A nanobody against an archaeal LysR family regulator

The surface this nanobody covers is made of helices, the loops beside them and a short piece of strand. It mixes exposed backbone and hydrophobic side chains with acidic and basic residues. The target is a LysR family transcriptional regulator from a Theionarchaea archaeon, and the sequence used may be a single domain of it.

Target sequence: MKACCKIWLESYDGKFILGEGTAQLLHAIEEKGSLSEAARLREISYAHAWRKIREIEKNLGTKVVKRRRGGKSGGSSFLTGEGKALLEEYEQLKKSVEAALQV

Starting nanobody: QVQLQESGGGLVQAGGSLRLSCAASGRTISTYHMGWFRQAPGKEREFVAAIYANVRLRYDADSVKGRFAISRDNAKNTVYLQMNSLKPEDTAVYYCAAAEPNRGEFEPEDINYWGQGTQVTVSS

Co-folded model of the target and the binder:
Amino acid sequence: MKACCKIWLESYDGKFILGEGTAQLLHAIEEKGSLSEAARLREISYAHAWRKIREIEKNLGTKVVKRRRGGKSGGSSFLTGEGKALLEEYEQLKKSVEAALQV
Amino acid sequence: QVQLQESGGGLVQAGGSLRLSCAASGRTISTYHMGWFRQAPGKEREFVAAIYANVRLRYDADSVKGRFAISRDNAKNTVYLQMNSLKPEDTAVYYCAAAEPNRGEFEPEDINYWGQGTQVTVSS
């Protein structure tokens, strides 16, 4: 039998910010440089991925994903500095909790 | 209306440290994103660090990462910038900034309130 957990970040007033599913979406955006490709990797629609990002940004109060007006490759997407910092906070928490479960 | 007043600037030798303070009055800052910007002569005002309302999130510019640390004391209605390992290129006027949370970026045009600035001069 193996212990498992679910981890997410909330604002102080209890609004959802980031969990594993949305953290993986942000990772995919950083890896692919494209929200549409990240959505494909995560097996969700582009509209769903975009809605998730907008909800994070609304509850956080700042942008997490930036679009770059592209040349030949069209538009691209990448994490803002805040987006990277948020993802790092989540991954550090996850690492700490997973270590505690290994007793 | 929020009024922001910086203090703690001055002259320091390279490798030294300073702590800037930003005292707020008029309203509590606990619900604002707070941050620091700086402006060297002949350059645009640039982002230094931010601490975010309602979450335990901080973000530092790459040029100061590992050397500067922003913090907040809501009981004193004050934001701090601890600056360590100072370099001549850190010489600038440092401005405290406050923004209401929204879906905008923490950029100069999104800032609701600015302090008057405090000079930091780092000599070699």

Every structure and outcome here is computed, and none has been measured. Residues are numbered sequentially along each chain, without an antibody numbering scheme.

At the start, the binder's CDR2 sets Tyr52, Val55, Leu57 and Tyr59 against a patch that includes the target's Leu60, Glu82, Ala85 and Leu86. CDR3 pairs with the target's backbone from Gly61 to Lys63, and His33 of CDR1 hydrogen bonds to the same stretch. Each new design is made from, and compared with, the best so far, called the working design.

With V55P in CDR2, the binder's predicted affinity drops steeply. Val55 rests against the target's Ser11 and Leu60, whereas the proline variant cannot be placed reliably on the target. Proline removes a backbone NH and restricts the chain, which may distort the loop. Valine stays.

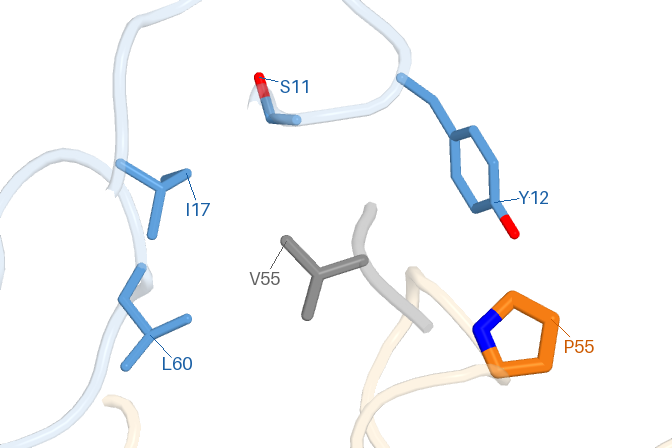
V55P laid onto the earlier design's pose near target Ser11, Tyr12, Ile17 and Leu60, with the old side chain gray, the new one orange and target residues blue. Only one of the repeated predictions is pictured each time, with dashes for its possible hydrogen bonds; the text goes by what most predictions agree on, which may be fewer bonds.

The Y59N variant is predicted to gain affinity for the target. In CDR2, Tyr59 lies against the target's Gly81 and Glu82, while asparagine meets Gly81 and Ala85. A small polar side chain may fit the start of this helix more easily than a rigid ring. This becomes the working design.

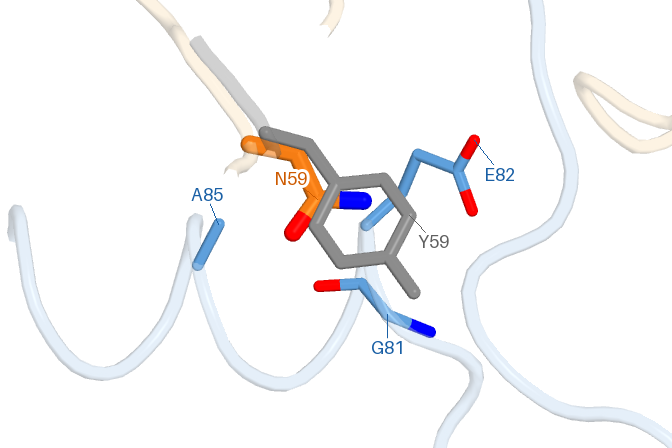
Y59N beside target Gly81, Glu82 and Ala85.

Taken alone, N54A is expected to bind far less tightly than the working design. Asn54 of CDR2 bonds backbone to backbone with the target's Tyr12 and also hydrogen bonds to Asp13. With alanine, no dependable binding mode emerges. Either the polar side chain or asparagine's ease in adopting unusual turn geometry could matter, and the mutation is dropped.

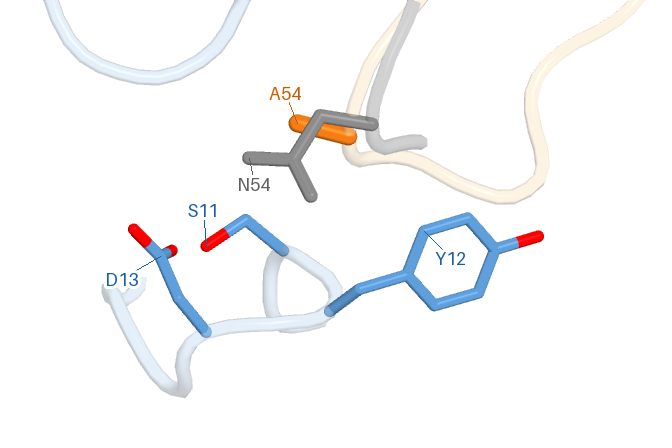
N54A beside target Ser11, Tyr12 and Asp13.

The computed outcome of A53W/L57F/N59Y is a large loss of binding, with no settled complex. In CDR2, Ala53 has no steady target contact, Leu57 nestles among the target's Leu60, Ala85 and Leu86, and N59Y reverses the earlier gain. The added aromatic rings may crowd the loop, but their effects cannot be separated. None is kept.

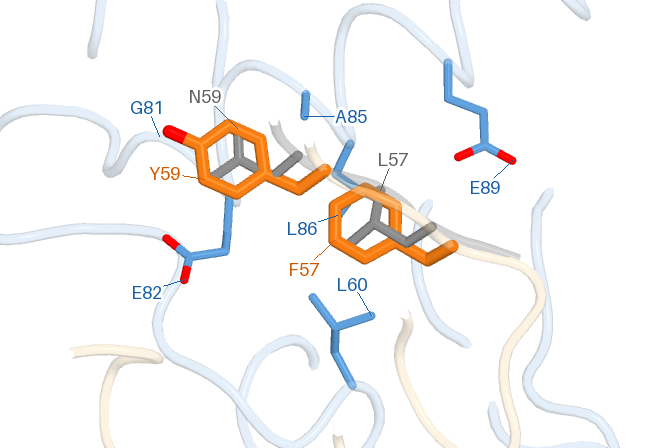
L57F and N59Y near target Leu60, Glu82, Ala85 and Leu86.

Where Y52N/G104S/F106H is made, modelled affinity falls sharply, and the design is set aside. The binder's Tyr52 leans on the target's Thr62 and Glu82 and hydrogen bonds to the latter. In CDR3, the backbone of Gly104 bonds to target Thr62 and Lys63, and that of Phe106 to Glu82. The variant's placement is uncertain, so losing the tyrosine is only one plausible cause.

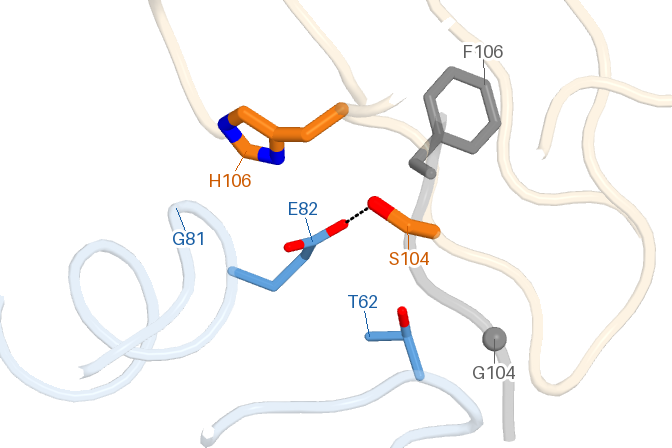
G104S and F106H near target Thr62, Gly81 and Glu82.

The H33L/R103E/F106L variant is predicted to lose much of its affinity and is discarded. Leucine cannot reproduce the hydrogen bond from the binder's His33 to the backbone of target Gly61. In the working design's CDR3, Arg103 only grazes target Lys63, and Phe106 bonds to Glu82 through its backbone. The variant has no trustworthy structure from which to assign blame.

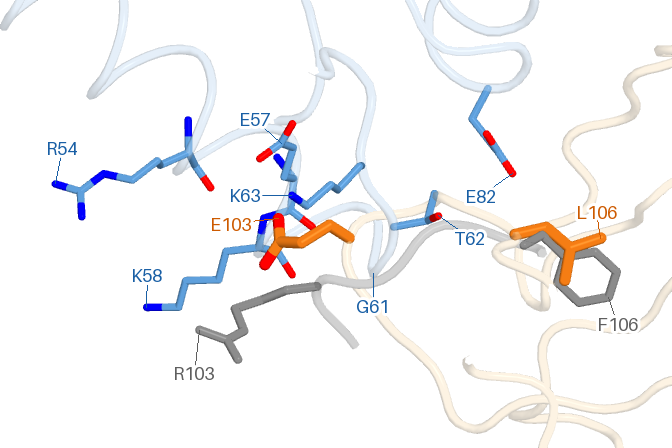
R103E and F106L laid onto the earlier design's pose, near target Arg54, Glu57, Lys63 and Glu82.

On its own, G104Q is expected to bind about as tightly as the working design. Glutamine keeps the backbone bonds to the target's Thr62 and Lys63. Nearby, the binder's Arg103 gains a backbone bond to target Gly61, while its Asn102 loses one to Thr62, which may be an even trade. Glycine is retained.

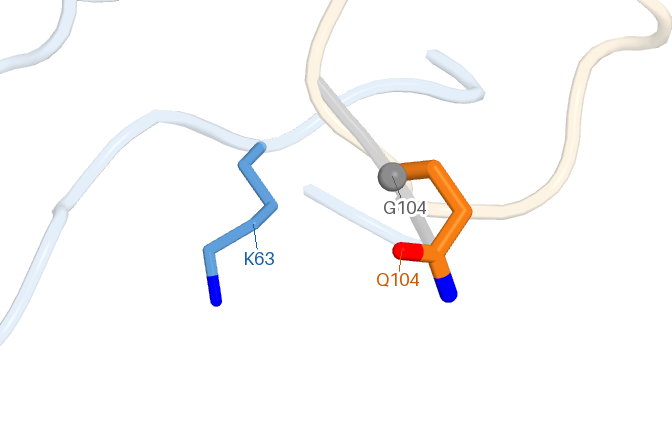
G104Q beside target Lys63.

For R103H/E105D, the predicted result is weaker binding. The binder's His103 reaches the target's Glu57, Lys58 and Gly61, more than arginine does. However, the shorter Asp105 gives up target Thr80 while keeping the salt bridge to Lys66, and the binder's Asn102 loses its bond to Thr62. These losses may outweigh the new contacts, and neither mutation is kept.

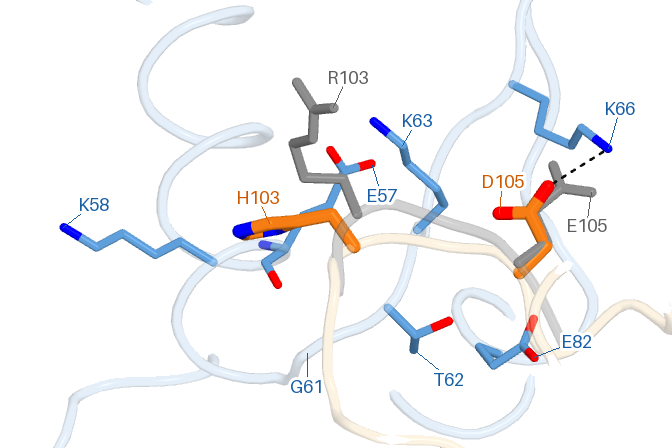
R103H/E105D near target Glu57, Lys58, Gly61, Lys63 and Lys66.

With N54Y/P101D/E107W, computed affinity plunges and the binder has no well-defined position. The mutations replace Asn54, which bonds to the target's Tyr12 and Asp13, Pro101, which sits against target Gly61, and Glu107, which has no steady partner. Either CDR2 or CDR3 could be losing its shape. The working design stands.

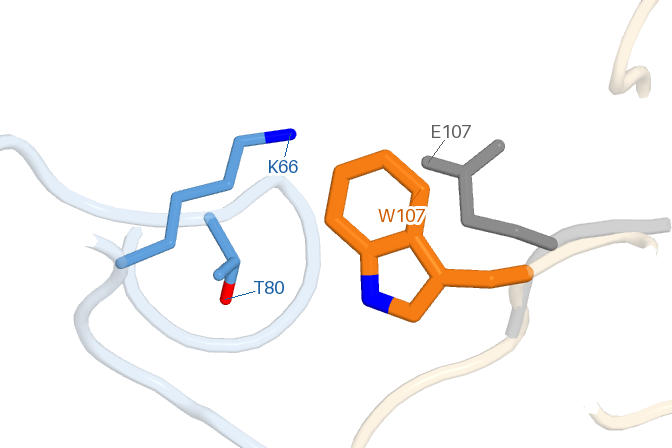
E107W laid onto the earlier design's pose, near target Lys66 and Thr80.

The L57W variant is expected to lose a great deal of affinity. The binder's Leu57 fills the hydrophobic patch formed by the target's Leu60, Ala85 and Leu86, and tryptophan yields no convincing complex. Since both side chains are hydrophobic, size or shape is the likely problem. Leucine stays.

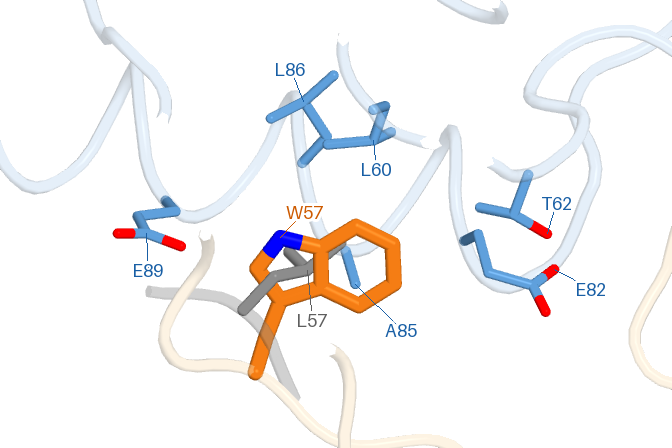
L57W among target Leu60, Glu82, Ala85, Leu86 and Glu89.

Taken alone, N54G is predicted to bind about as well as the working design, and it is not adopted. Glycine keeps the backbone bond to the target's Tyr12 and loses the bond to Asp13, while the binder's Val55 picks up target Ile17. The Asp13 bond thus looks dispensable. That glycine and asparagine both serve where alanine does not suggests a turn that needs their backbone geometry.

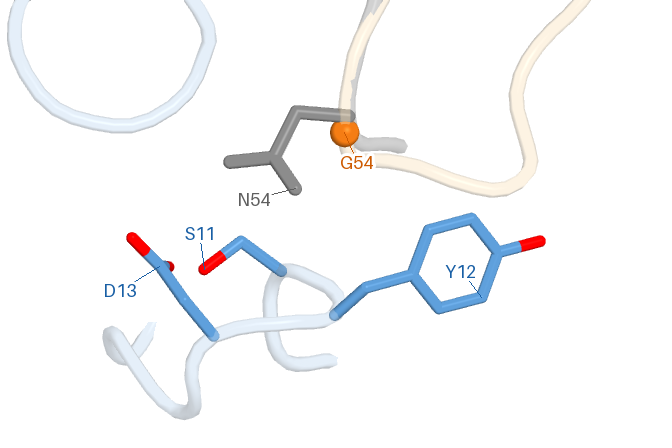
N54G beside target Ser11, Tyr12 and Asp13.

The modelled outcome of N54G/N59R/N102G is an improvement in binding. The binder's Gly54 and Gly102 preserve the backbone bonds to the target's Tyr12, Gly61 and Thr62. Arg59 still meets target Gly81 and Ala85 and adds a salt bridge to Glu82. That charge pairing is an attractive explanation, though arginine is not tested alone. All three mutations enter the working design.

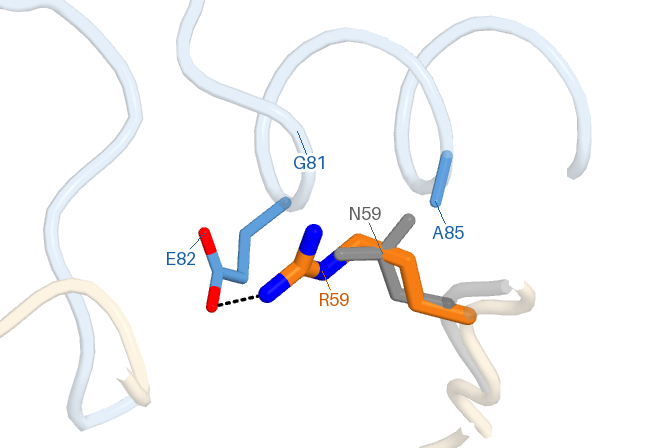
N59R beside target Gly81, Glu82 and Ala85.

Where Y52L/E105H is made, predicted affinity falls a long way. The binder's Leu52 touches target Leu60 but gives up tyrosine's hold on Thr62 and Glu82. His105 stays against the target's Lys63 and Thr80 without the salt bridge to Lys66. Both positions lose a polar interaction that simple contact apparently cannot replace, and the pair is rejected.

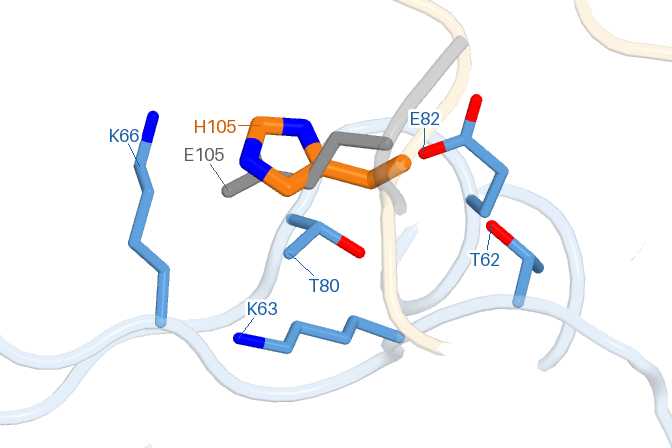
E105H near target Lys63, Lys66 and Thr80.

The V55A/F106L variant is computed to lose affinity heavily, and no reliable arrangement is found. Alanine offers less surface to the target's Ser11 and Leu60 than the binder's Val55 does. Phe106 only brushes target Glu82 here, though its ring might support CDR3 from within. Either mutation could be responsible, and neither is carried forward.

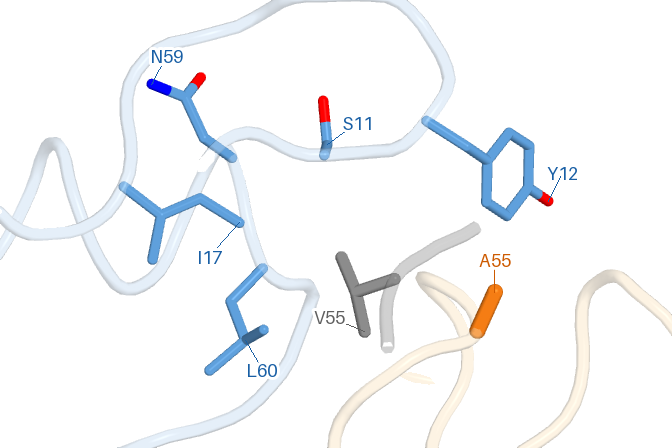
V55A near target Ser11, Ile17 and Leu60.

Made alone on the current working design, G104Q is expected to tighten binding. The backbone bonds to the target's Thr62 and Lys63 persist, and the backbone of the binder's Phe106 regains its hydrogen bond to Glu82. The same mutation is neutral in the earlier background, so its value seems to depend on its neighbours, perhaps through loop shape. Gln104 joins the working design.

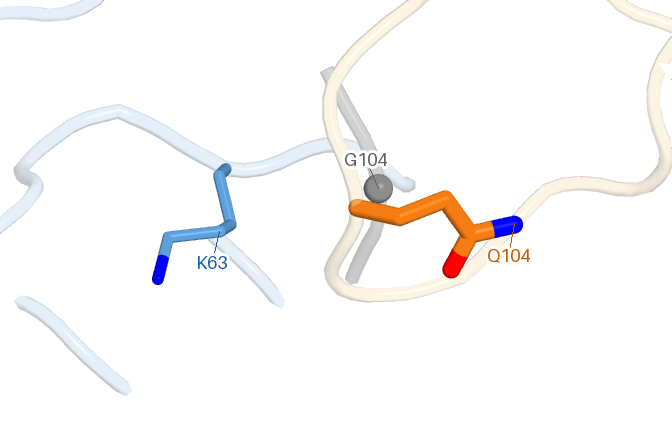
G104Q next to target Lys63.

For V55H/R56H in CDR2, the prediction is a large loss of binding. His55 keeps the target's Ser11 and Leu60, adds Ile17 and hydrogen bonds to the Leu60 backbone. His56 still lies against target Tyr12 but lacks arginine's salt bridge to Glu89. The lost charge pair, a polar ring in a hydrophobic spot, or both may explain the result. The design is dropped.

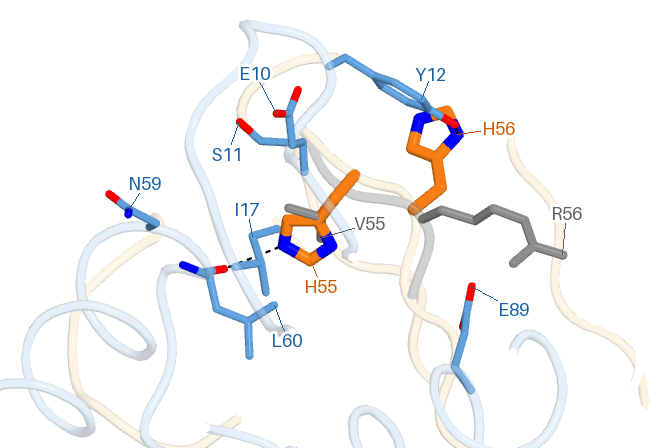
V55H/R56H near target Ser11, Tyr12, Ile17, Leu60 and Glu89.

With G102H/E105Y/F106R, expected affinity declines severely and the complex is poorly defined. The binder's Gly102 pairs with the backbone of target Gly61 and Thr62, Glu105 bridges to Lys66, and Phe106 bonds to Glu82. Tyrosine removes a like-charge approach to target Glu82 but also the charge that suits Lys66, and the other mutations may disturb the loop. None is retained.

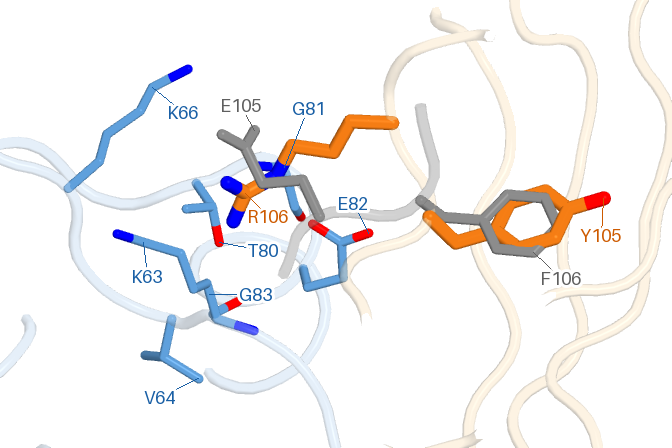
E105Y and F106R near target Lys63, Lys66, Thr80 and Glu82.

The L57I/P101L/F106L variant is predicted to bind far more weakly and is not kept. Isoleucine alters the branching that faces the target's Leu60, Ala85 and Leu86, while P101L removes a rigid CDR3 residue beside target Gly61. No credible placement results. Every design that replaces the binder's Phe106 fares badly, but always in company with other mutations.

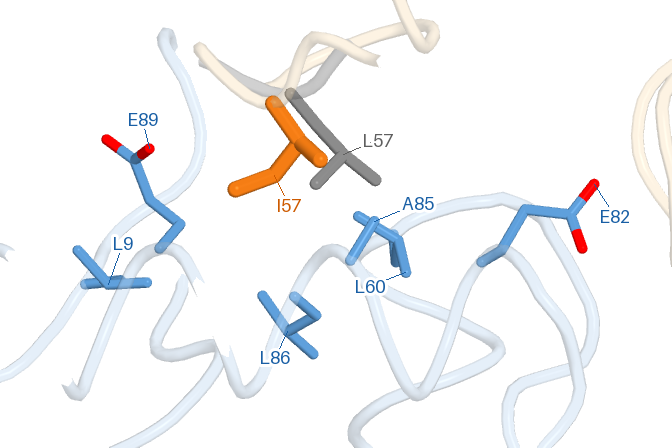
L57I among target Leu9, Leu60, Ala85 and Leu86.

Taken together, the CDR3 mutations A99M/D110N are expected to give tighter binding than the working design. Ala99 has no steady target contact, and methionine only just reaches the target's Thr62. Position 110 loses a negative charge and has no steady partner before or after. The contacts do not explain the gain. Both mutations are kept.

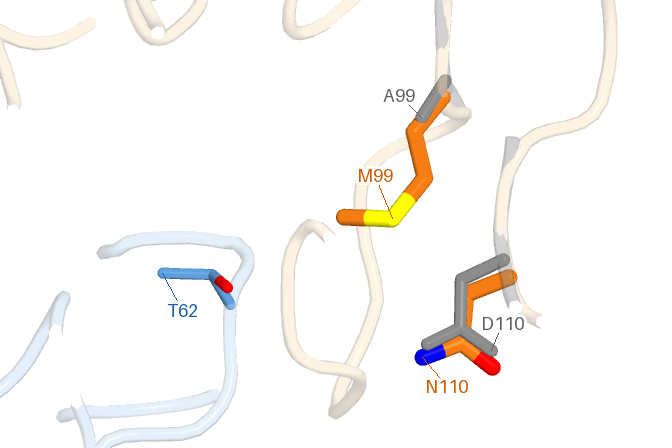
A99M/D110N with target Thr62.

The best design overall carries N54G/Y59R/A99M/N102G/G104Q/D110N. It is predicted to bind far better than the starting nanobody, and its interface is modelled with confidence.

Final nanobody: QVQLQESGGGLVQAGGSLRLSCAASGRTISTYHMGWFRQAPGKEREFVAAIYAGVRLRRDADSVKGRFAISRDNAKNTVYLQMNSLKPEDTAVYYCAAMEPGRQEFEPENINYWGQGTQVTVSS

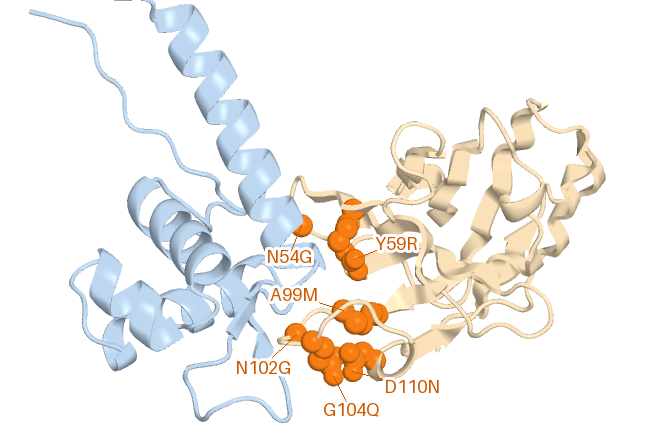
The whole final complex, with the target pale blue, the binder pale orange and the side chains that differ from the start as orange spheres.

The predictions favor a CDR2 with modest aliphatic side chains around the target's Leu60: Val55 toward Ser11 and Ile17, and Leu57 toward Ala85 and Leu86. Around these they favor partners for the target's acidic helix, with the binder's Tyr52 and Arg59 on Glu82 and its Arg56 on Glu89. Binder position 54 suits glycine or asparagine, both of which keep the backbone paired with target Tyr12.

Along the target's Gly61 to Lys63, the favored binder relies mainly on the CDR3 backbone at Gly102 and Gln104, helped by His33 and Pro101, while Glu105 supplies an acid long enough to reach both Lys66 and Thr80 of the target. Met99 and Asn110 are favored as a pair, for reasons that remain unclear. The clearest things to avoid in the binder are alanine at 54, proline at 55 and tryptophan at 57. On the weaker evidence of combined mutations, the predictions also argue against replacing Tyr52, Pro101 or Phe106, and against giving up the salt bridges of Arg56 and Glu105.